# Editing a nanobody against a PIN domain-containing protein

The target is a PIN domain-containing protein from Gemmataceae.

Target sequence: MALYLLDTTTLTLLQRRHTRVTAAVVAHATDTLGVTTVNVEEVVGGWFALLRRAKTTTQEGQAAQALADAMGLLARFAVLPTTEAALDRFDRLVKLKLNVGKMDLKMAAVALEVGATVVTNNARDFARVPGLSWEDWAV

Starting nanobody, numbered sequentially along the chain: QVQLVESGGGLVQAGGSLRLSCAASGSTISNYLVGWYRQAPGKQRELVAAILSGGATYYADSVKGRFTLSRDNAKNTVYLQMNSLKPEDTAVYYCNVYTGRDYWGQGTQVTVSS

This is the structural model for those sequences.
Amino acid sequence: MALYLLDTTTLTLLQRRHTRVTAAVVAHATDTLGVTTVNVEEVVGGWFALLRRAKTTTQEGQAAQALADAMGLLARFAVLPTTEAALDRFDRLVKLKLNVGKMDLKMAAVALEVGATVVTNNARDFARVPGLSWEDWAV
Amino acid sequence: QVQLVESGGGLVQAGGSLRLSCAASGSTISNYLVGWYRQAPGKQRELVAAILSGGATYYADSVKGRFTLSRDNAKNTVYLQMNSLKPEDTAVYYCNVYTGRDYWGQGTQVTVSS
């Protein structure tokens, strides 16, 4: 059994019922599928920002429904925190100056600490992280 | 910090098209909420379209089906393709990036003549 961590790009595709991503989730039914608290922050934070900016009932309803749907999706997966050990690794990764965003580096640090494979539709950034296993389930 | 430069505005006849660009520097914006807002004279700034981390999009009802938002992560740029433009789309269009605080561009004028 292997551990896979789905990033926000993969979660967005899954929520849209992308054919290949959905099939891949089914195909990994005997593996452990998770997300990190970094990805939860990205998803939840985005819809909360839109909810707070809503000017009409239509806008508010759409953002509120999207937030509810996102919470339902996230509840399907194990949620891994950014541990102290992962934060120590994140600090070392930052010092390598890999031109990778801090949120992606935090996710990578969690994956490296727990021996997980990152599942992402934005492989170019994760490919820069030394020692990280990654896959793109949309292709 | 994030610096935003909008481009692509101009004068166009009703029914025409324009593509707005929002090029970001200082930080990668692929993980953040990016929005296009517009403000017509004497009116409040309104959200037109937004793209979230991971690619989810939102459109105001007034532009749905006519405007398409996309992101090019390699260029750190967000685009707003505006088709079937109407005189009521006339406004200054602003790019916004939300990272926990708001960053705004200077705006680009779009004028749609009848």
């Amino acid at each position: 059994m292997a551990l896979y961590l789905l990033d926000t790009t993969t979660l967005t595709l899954l929520q849209r019922r992308h054919t290949r991503v959905t099939a891949a989730v089914v195909a990994h039914a005997t593996d452990t599928l998770g997300v990190t608290t970094v990805n939860v922050e990205e998803v939840v934070g985005g819809w909360f920002a839109l909810l707070r900016r809503a000017k009409t009932t239509t806008q508010e309803g759409q953002a509120a429904q999207a937030l509810a749907d996102a919470m339902g999706l996230l509840a399907r997966f194990a949620v891994l925190p950014t541990t102290e050990a992962a934060l120590d690794r994140f600090d070392r990764l930052v010092k390598l100056k890999l031109n990778v965003g801090k949120m992606d580096l935090k996710m990578a640090a969690v994956a490296l600490e727990v021996g997980a494979t990152v599942v992402t539709n934005n492989a170019r950034d994760f490919a820069r992280v030394p020692g990280l296993s990654w896959e793109d389930w949309a292709v | 910090q994030v610096q935003l430069v909008e481009s692509g505005g101009g004068l166009v006849q009703a029914g025409g098209s324009l593509r707005l660009s929002c090029a970001a520097s200082g930080s990668t914006i692929s993980n953040y909420l990016v929005g296009w807002y517009r403000q017509a004279p004497g009116k409040q700034r309104e959200l037109v379209a937004a793209i979230l981390s991971g690619g989810a999009t939102y459109y105001a009802d007034s532009v749905k089906g006519r405007f398409t938002l996309s992101r090019d992560n390699a260029k750190n740029t967000v685009y707003l393709q505006m088709n079937s433009l109407k005189p009521e789309d006339t406004a200054v269009y602003y790019c916004n990036v939300y990272t926990g605080r708001d960053y705004w561009g200077q705006g680009t004028q779009v004028t749609v003549s009848s």

All structures and binding effects described here are computed predictions rather than measurements.

## Variant 1: G54Y

The binder's Gly54, in CDR2, makes a backbone hydrogen bond to target Thr12. Relative to the running best, so far the starting design, G54Y is predicted to make the nanobody a much poorer binder. No reliable bound structure emerges. A backbone lying this close to the target may leave no room for an aromatic ring, and the edit is dropped.

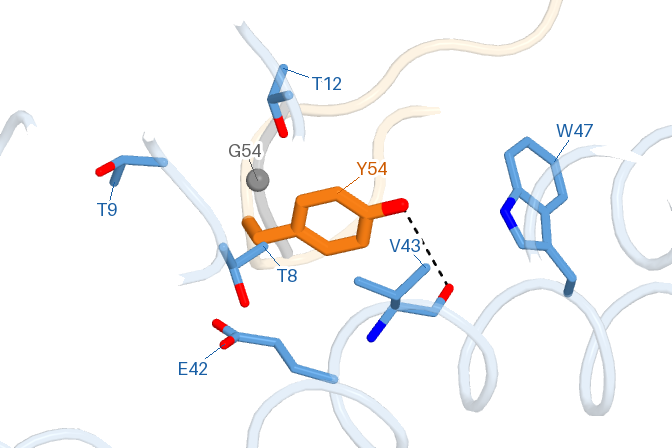
G54Y near target Thr12, Glu42, Val43 and Trp47, with the old side chain in gray, the new one in orange and target residues in blue. Only one of the repeated predictions is pictured each time, with dashes for its possible hydrogen bonds; only those that persist from model to model count as bonds in the text.

## Variant 2: L52M and S53D

In the binder's CDR2, Leu52 rests against target Gly46, Trp47 and Leu50, while Ser53 touches target Glu42. With L52M and S53D together, the predicted hold is far looser, and the binder cannot be placed with confidence. Aspartate may be repelled by Glu42, or flexible methionine may fit worse than leucine. The variant cannot separate these explanations, and neither edit is kept.

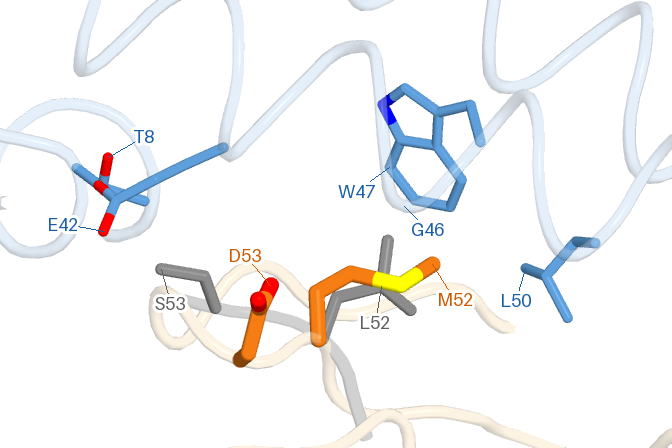
L52M and S53D beside target Glu42, Gly46, Trp47 and Leu50.

## Variant 3: G54N and A56Q

The binder's Gly54 bonds through its backbone to target Thr12, and nearby Ala56 only grazes target Thr12, Arg16 and Trp47. The model suggests that G54N with A56Q severely hinders recognition. The binding geometry becomes uncertain. Both edits add bulk and a polar amide, which is costly to bury without hydrogen-bond partners, so either could be responsible. Both are discarded.

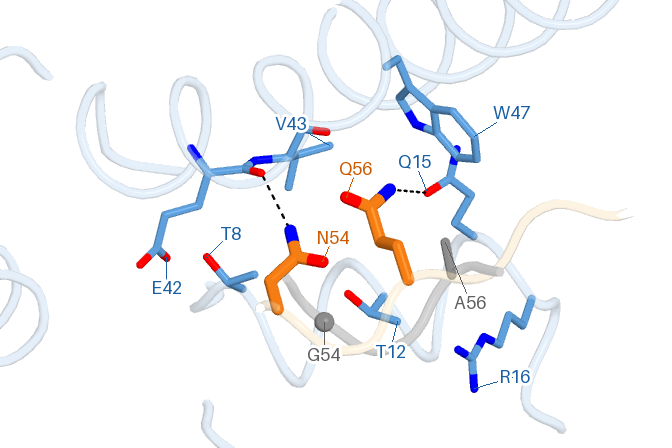
G54N and A56Q among target Thr12, Gln15, Arg16, Val43 and Trp47.

## Variant 4: G54Q

G54Q alone replaces the binder glycine whose backbone bonds to target Thr12. Compared with the running best, the variant is predicted to bind much more poorly, and it has no dependable docked position. Flexible, polar glutamine thus fares as badly as aromatic tyrosine, suggesting that the difficulty lies in having a side chain here. Glycine stays.

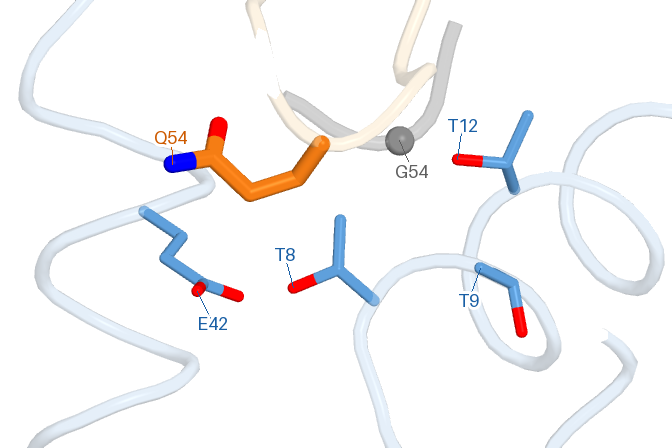
G54Q next to target Thr8, Thr9, Thr12 and Glu42.

## Variant 5: G54M and G55E

The binder's Gly54 and Gly55 make backbone hydrogen bonds to target Thr12 and Arg16, respectively. Under G54M and G55E, the computed grip loosens greatly, and no credible complex results. Glutamate could in principle pair with Arg16, but this turn may depend on backbone angles that glycine adopts most easily. The role of position 55 is not isolated, and both glycines remain.

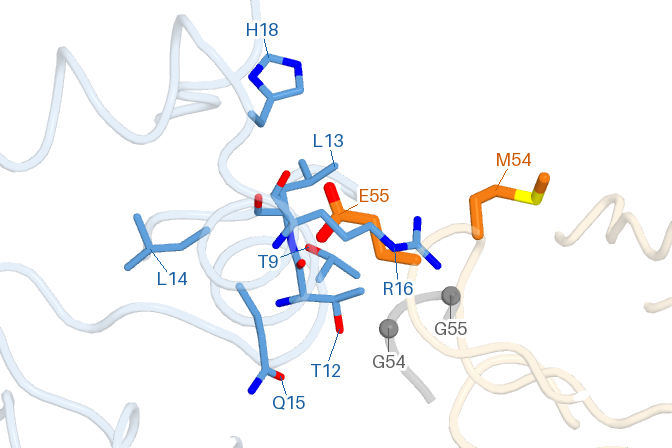
G54M and G55E, laid onto the earlier design's pose, near target Thr12, Gln15 and Arg16.

## Variant 6: L33M

The binder's Leu33, in CDR1, lies against target Leu50. Modelling suggests that L33M strongly impairs recognition, leaving the binder's placement unresolved. Both side chains are hydrophobic and similar in size, so the extent of the loss is hard to explain, although leucine's branched shape may matter. Leucine is retained.

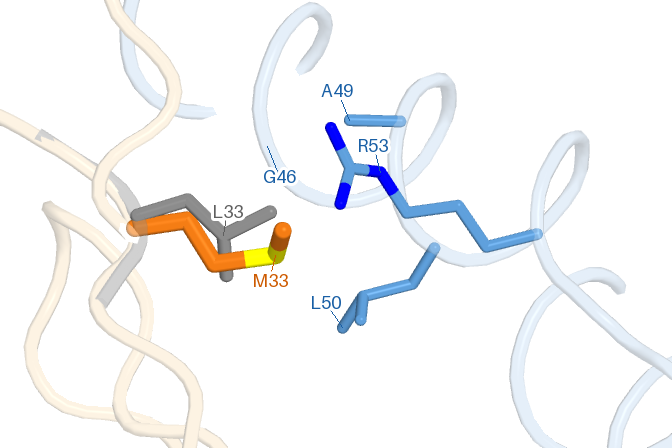
L33M, laid onto the earlier design's pose, facing target Gly46, Ala49, Leu50 and Arg53.

## Variant 7: S53G

The binder's Ser53 sits against target Glu42. Relative to the running best, S53G gives a poorer predicted binder, with no trustworthy bound arrangement. Removing the side chain probably sacrifices a small polar contact, and a run of three glycines may make CDR2 too mobile. The starting design remains the running best.

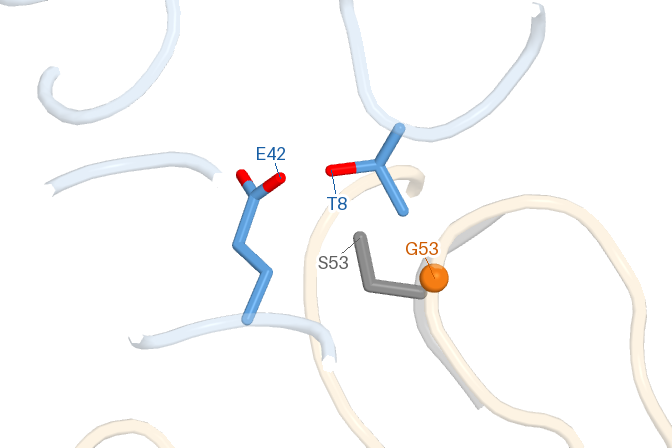
S53G beside target Thr8 and Glu42.

## Variant 8: A56M

The binder's Ala56 makes only glancing contact with target Thr12, Arg16 and Trp47. With A56M, the predicted hold on the target is tighter.

Met56 nestles against target Thr12, Gln15 and Val43, probably filling space that alanine leaves empty. The binder also shifts. Its framework Leu47 now touches target Leu50, and the backbones of its Arg45 and Leu47 form hydrogen bonds to target Gln59 and Gln62, respectively. Hydrogen bonds are lost from binder Asn31 to target Glu42 and Asp104, and from binder Tyr37 to target Arg53. Better packing apparently outweighs those losses, and this variant becomes the running best.

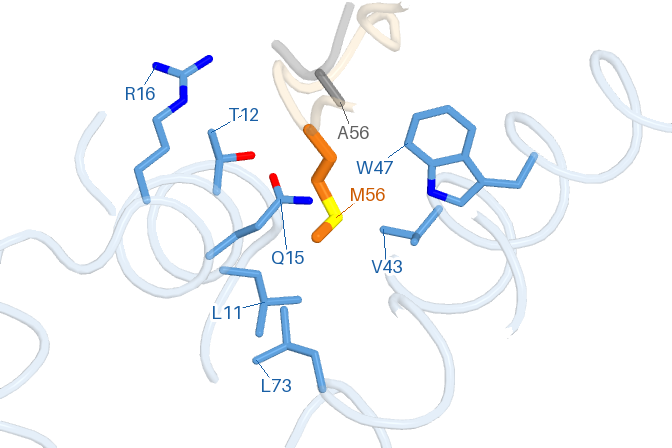
A56M among target Leu11, Thr12, Gln15, Val43 and Leu73.

## Variant 9: T57D and Y98D

The backbone of binder Thr57, in CDR2, bonds to target Gln15, while Tyr98 in CDR3 leans on target Ala49 and Arg53. The model suggests that T57D with Y98D hinders recognition.

Asp57 forms a salt bridge with target Arg16, and Asp98 both touches and pairs with target Arg53. Binder Tyr37 regains its bond to Arg53 and meets target Gln59. However, the contacts with Gln15 and Ala49 made by the old residues disappear, as does the bond from binder Gly54 to target Thr12. Exposed salt bridges compete with water and may not repay such losses. Neither edit is carried forward.

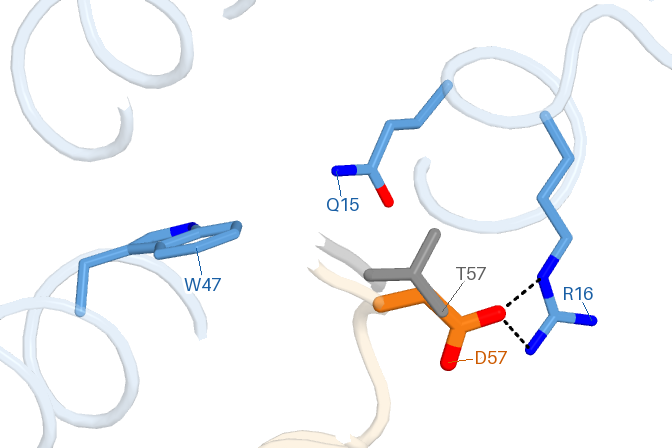
T57D near target Gln15, Arg16 and Trp47.

## Variant 10: M56Q

The binder's Met56 contacts target Thr12, Gln15 and Val43. Against the running best, M56Q is predicted to produce a far poorer binder, and no convincing complex is found. Glutamine has nearly the reach of methionine but ends in a polar amide, so the site seems to require hydrophobic character as well as length. Methionine stays.

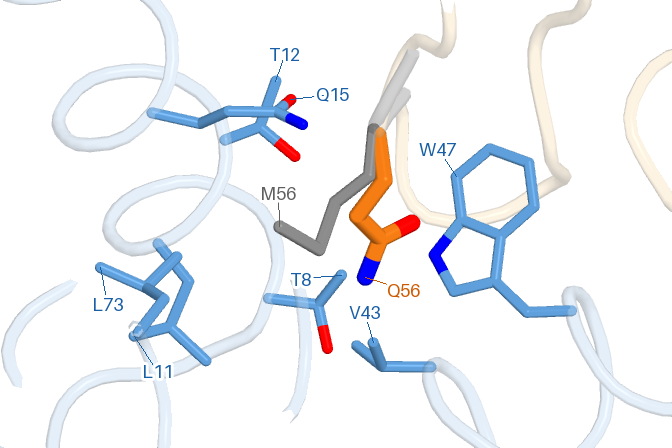
M56Q, laid onto the earlier design's pose, near target Leu11, Thr12, Gln15, Val43 and Leu73.

## Variant 11: M56A and Y58E

In the binder's CDR2, Met56 lies against target Thr12, Gln15 and Val43, and Tyr58 against target Trp47, Gln62 and Ala66. When M56A and Y58E are combined, the expected hold is looser.

The binder docks differently. Ala56 makes no lasting contact, while Glu58 touches target Leu13 and hydrogen-bonds to target Asn121. Removing two large packing groups probably undermines the previous arrangement, though the share of each edit is unknown. Both are set aside.

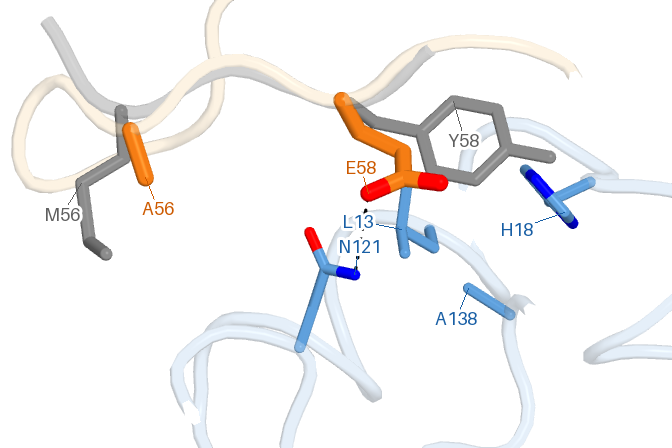
M56A and Y58E, with the old binder laid onto the new pose, near target Leu13, His18, Asn121 and Ala138.

## Variant 12: L52V and Y58M

The binder's Leu52 now contacts target Val43, Gly46 and Trp47, and its Tyr58 contacts target Trp47, Gln62 and Ala66. The calculation suggests that L52V with Y58M enhances recognition.

Val52 keeps Gly46 and Trp47 but no longer reaches Val43, and Met58 keeps all of tyrosine's partners. The backbone bond from binder Arg45 to target Gln59 is lost. These contacts do not explain the gain, although smaller hydrophobic side chains may settle more comfortably around Trp47. The edits join A56M in the running best, with neither credited alone.

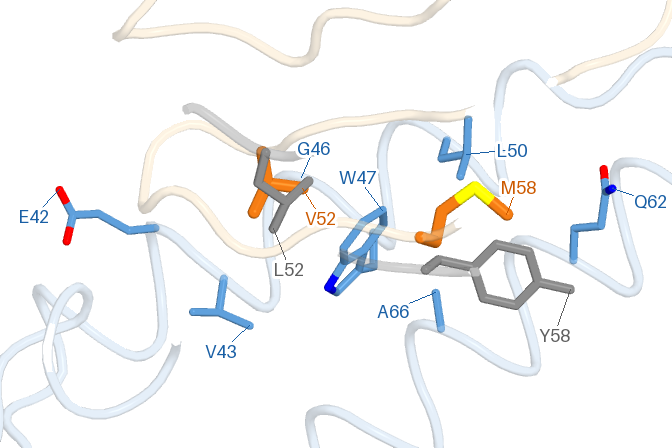
L52V and Y58M around target Gly46, Trp47, Gln62 and Ala66.

## Variant 13: D102E

The binder's Asp102, in CDR3, forms a salt bridge with target Arg53. Relative to the running best, D102E is predicted to make the nanobody a better binder.

Glu102 preserves the salt bridge and also lies against the arginine. Elsewhere, binder Gly54 gains a backbone-to-backbone hydrogen bond with target Glu42. The extra methylene may let the charges meet while the rest of the binder sits more snugly. D102E is added to the running best.

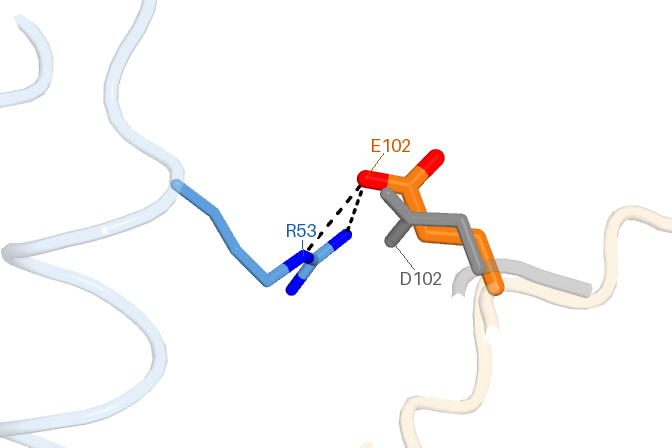
D102E beside target Arg53.

## Variant 14: M56N

The binder's Met56 is now surrounded by target Leu11, Thr12, Gln15, Val43 and Leu73. With M56N, the modelled hold is far looser, and the docking is no longer reliable. Asparagine is probably too short to fill this largely hydrophobic pocket and, like glutamine, too polar for it. The edit is rejected.

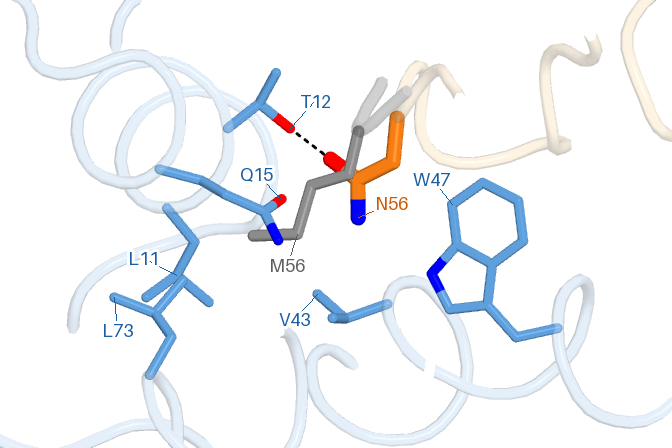
M56N among target Leu11, Thr12, Gln15, Val43 and Leu73.

## Variant 15: I51Y

The binder's Ile51, at the base of CDR2, has no persistent contact with the target. The model suggests that I51Y greatly hinders recognition, and it yields no well-defined complex. No lost contact accounts for this. The position usually faces a nanobody's interior, so a bulky tyrosine may distort the loop from behind. Isoleucine is kept.

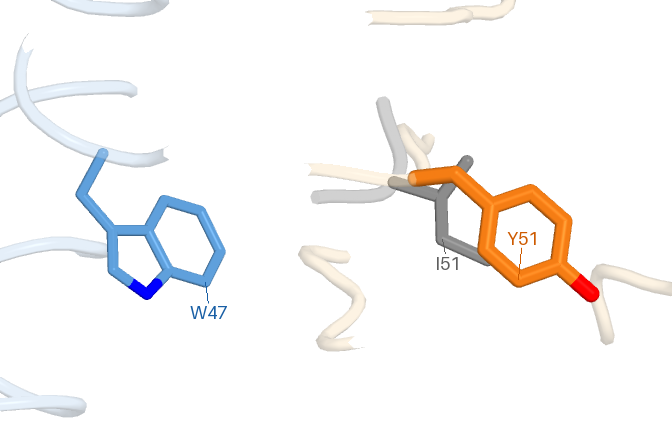
I51Y with target Trp47 nearby.

## Variant 16: V52F

The binder's Val52 rests on target Gly46 and Trp47. Compared with the running best, V52F gives a much poorer predicted binder.

Phe52 touches target Glu42, Gly45 and Gly46 but loses Trp47. The hydrogen bonds from binder Ser53 and Gly54 to the backbone of Glu42 both disappear. The ring probably props CDR2 away from the target helix, where compact valine or leucine allows a close approach. Valine remains.

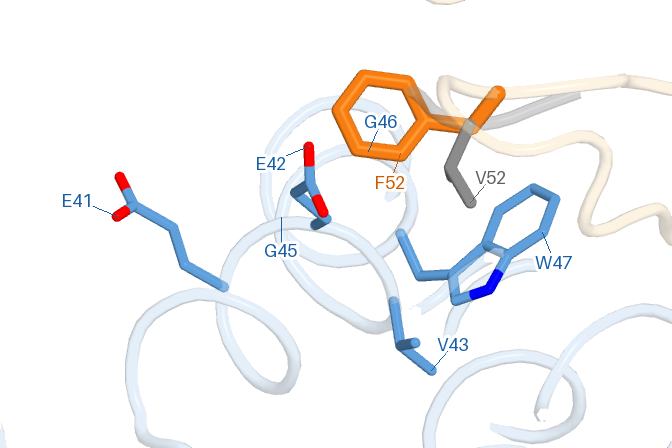
V52F against target Glu42, Gly45, Gly46 and Trp47.

## Variant 17: L33F

The binder's Leu33 now touches both target Gly46 and Leu50. With L33F, the predicted hold loosens. Phe33 retains Leu50 but loses Gly46, so the larger side chain reaches less of the helix. Together with the methionine result, this suggests that the site favors leucine's shape over hydrophobicity alone. The edit is not kept.

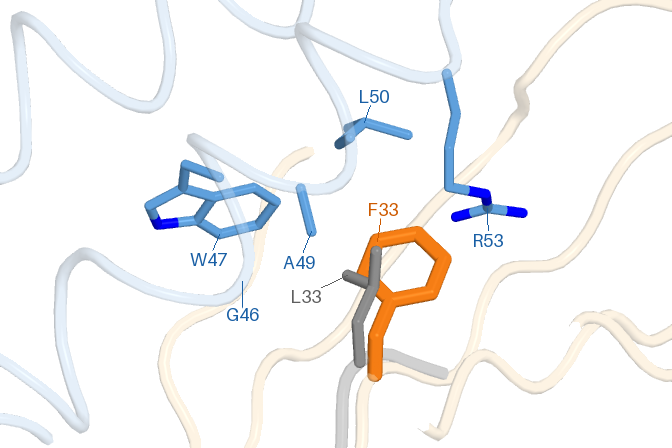
L33F facing target Gly46, Ala49, Leu50 and Arg53.

## Variant 18: Y98H

The binder's Tyr98 lies across target Ala49 and Arg53. Modelling suggests that Y98H severely weakens recognition. His98 still touches Arg53 but, like aspartate earlier, misses Ala49. Tyrosine's larger ring probably spans both residues and makes a better partner for the arginine's positive charge. The running best is unchanged.

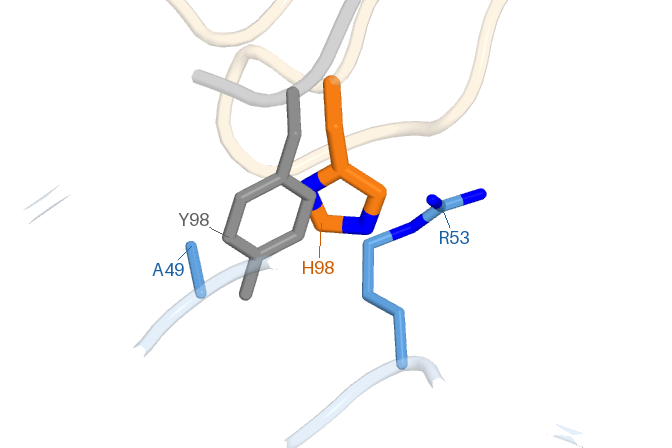
Y98H beside target Ala49 and Arg53.

## The final design

The best design overall is variant 13, which carries L52V, A56M, Y58M and D102E. It is predicted to bind far better than the starting nanobody, with a confidently modelled interface.

Final sequence: QVQLVESGGGLVQAGGSLRLSCAASGSTISNYLVGWYRQAPGKQRELVAAIVSGGMTMYADSVKGRFTLSRDNAKNTVYLQMNSLKPEDTAVYYCNVYTGREYWGQGTQVTVSS

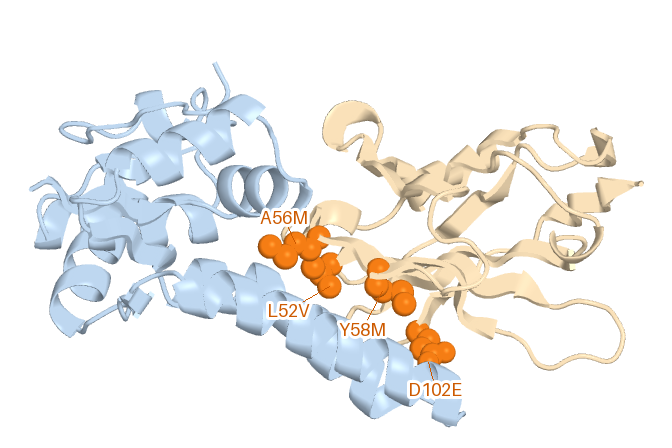
The whole final complex, with the target in pale blue, the binder in pale orange and the side chains that differ from the start as orange spheres.

## What this target wants from a binder

The predictions favor closely fitted hydrophobic side chains on this mostly helical surface. Binder position 56 prefers methionine, long and nonpolar, in the pocket formed by target Leu11, Thr12, Gln15, Val43 and Leu73. Binder Val52 and Met58, favored as a pair, join binder Ala50 around target Trp47. Binder Leu33 and framework Leu47 cover target Leu50.

They also favor a compact CDR2 turn. Binder Ser53 and Gly54 bond to the backbone of target Glu42, while the backbones of Gly54 and Gly55 bond to target Thr12 and Arg16, respectively. Target Arg53 is best served by binder Asn96 as a hydrogen-bond partner, Tyr98 as an aromatic surface and Glu102 as an opposite charge.

The predictions argue against replacing the binder's Gly54, Ser53, Leu33 or Tyr98 with the residues tried, against polar amides at position 56, and against aromatic bulk at 51 or 52. They also disfavor salt bridges gained at the expense of packing and backbone hydrogen bonds.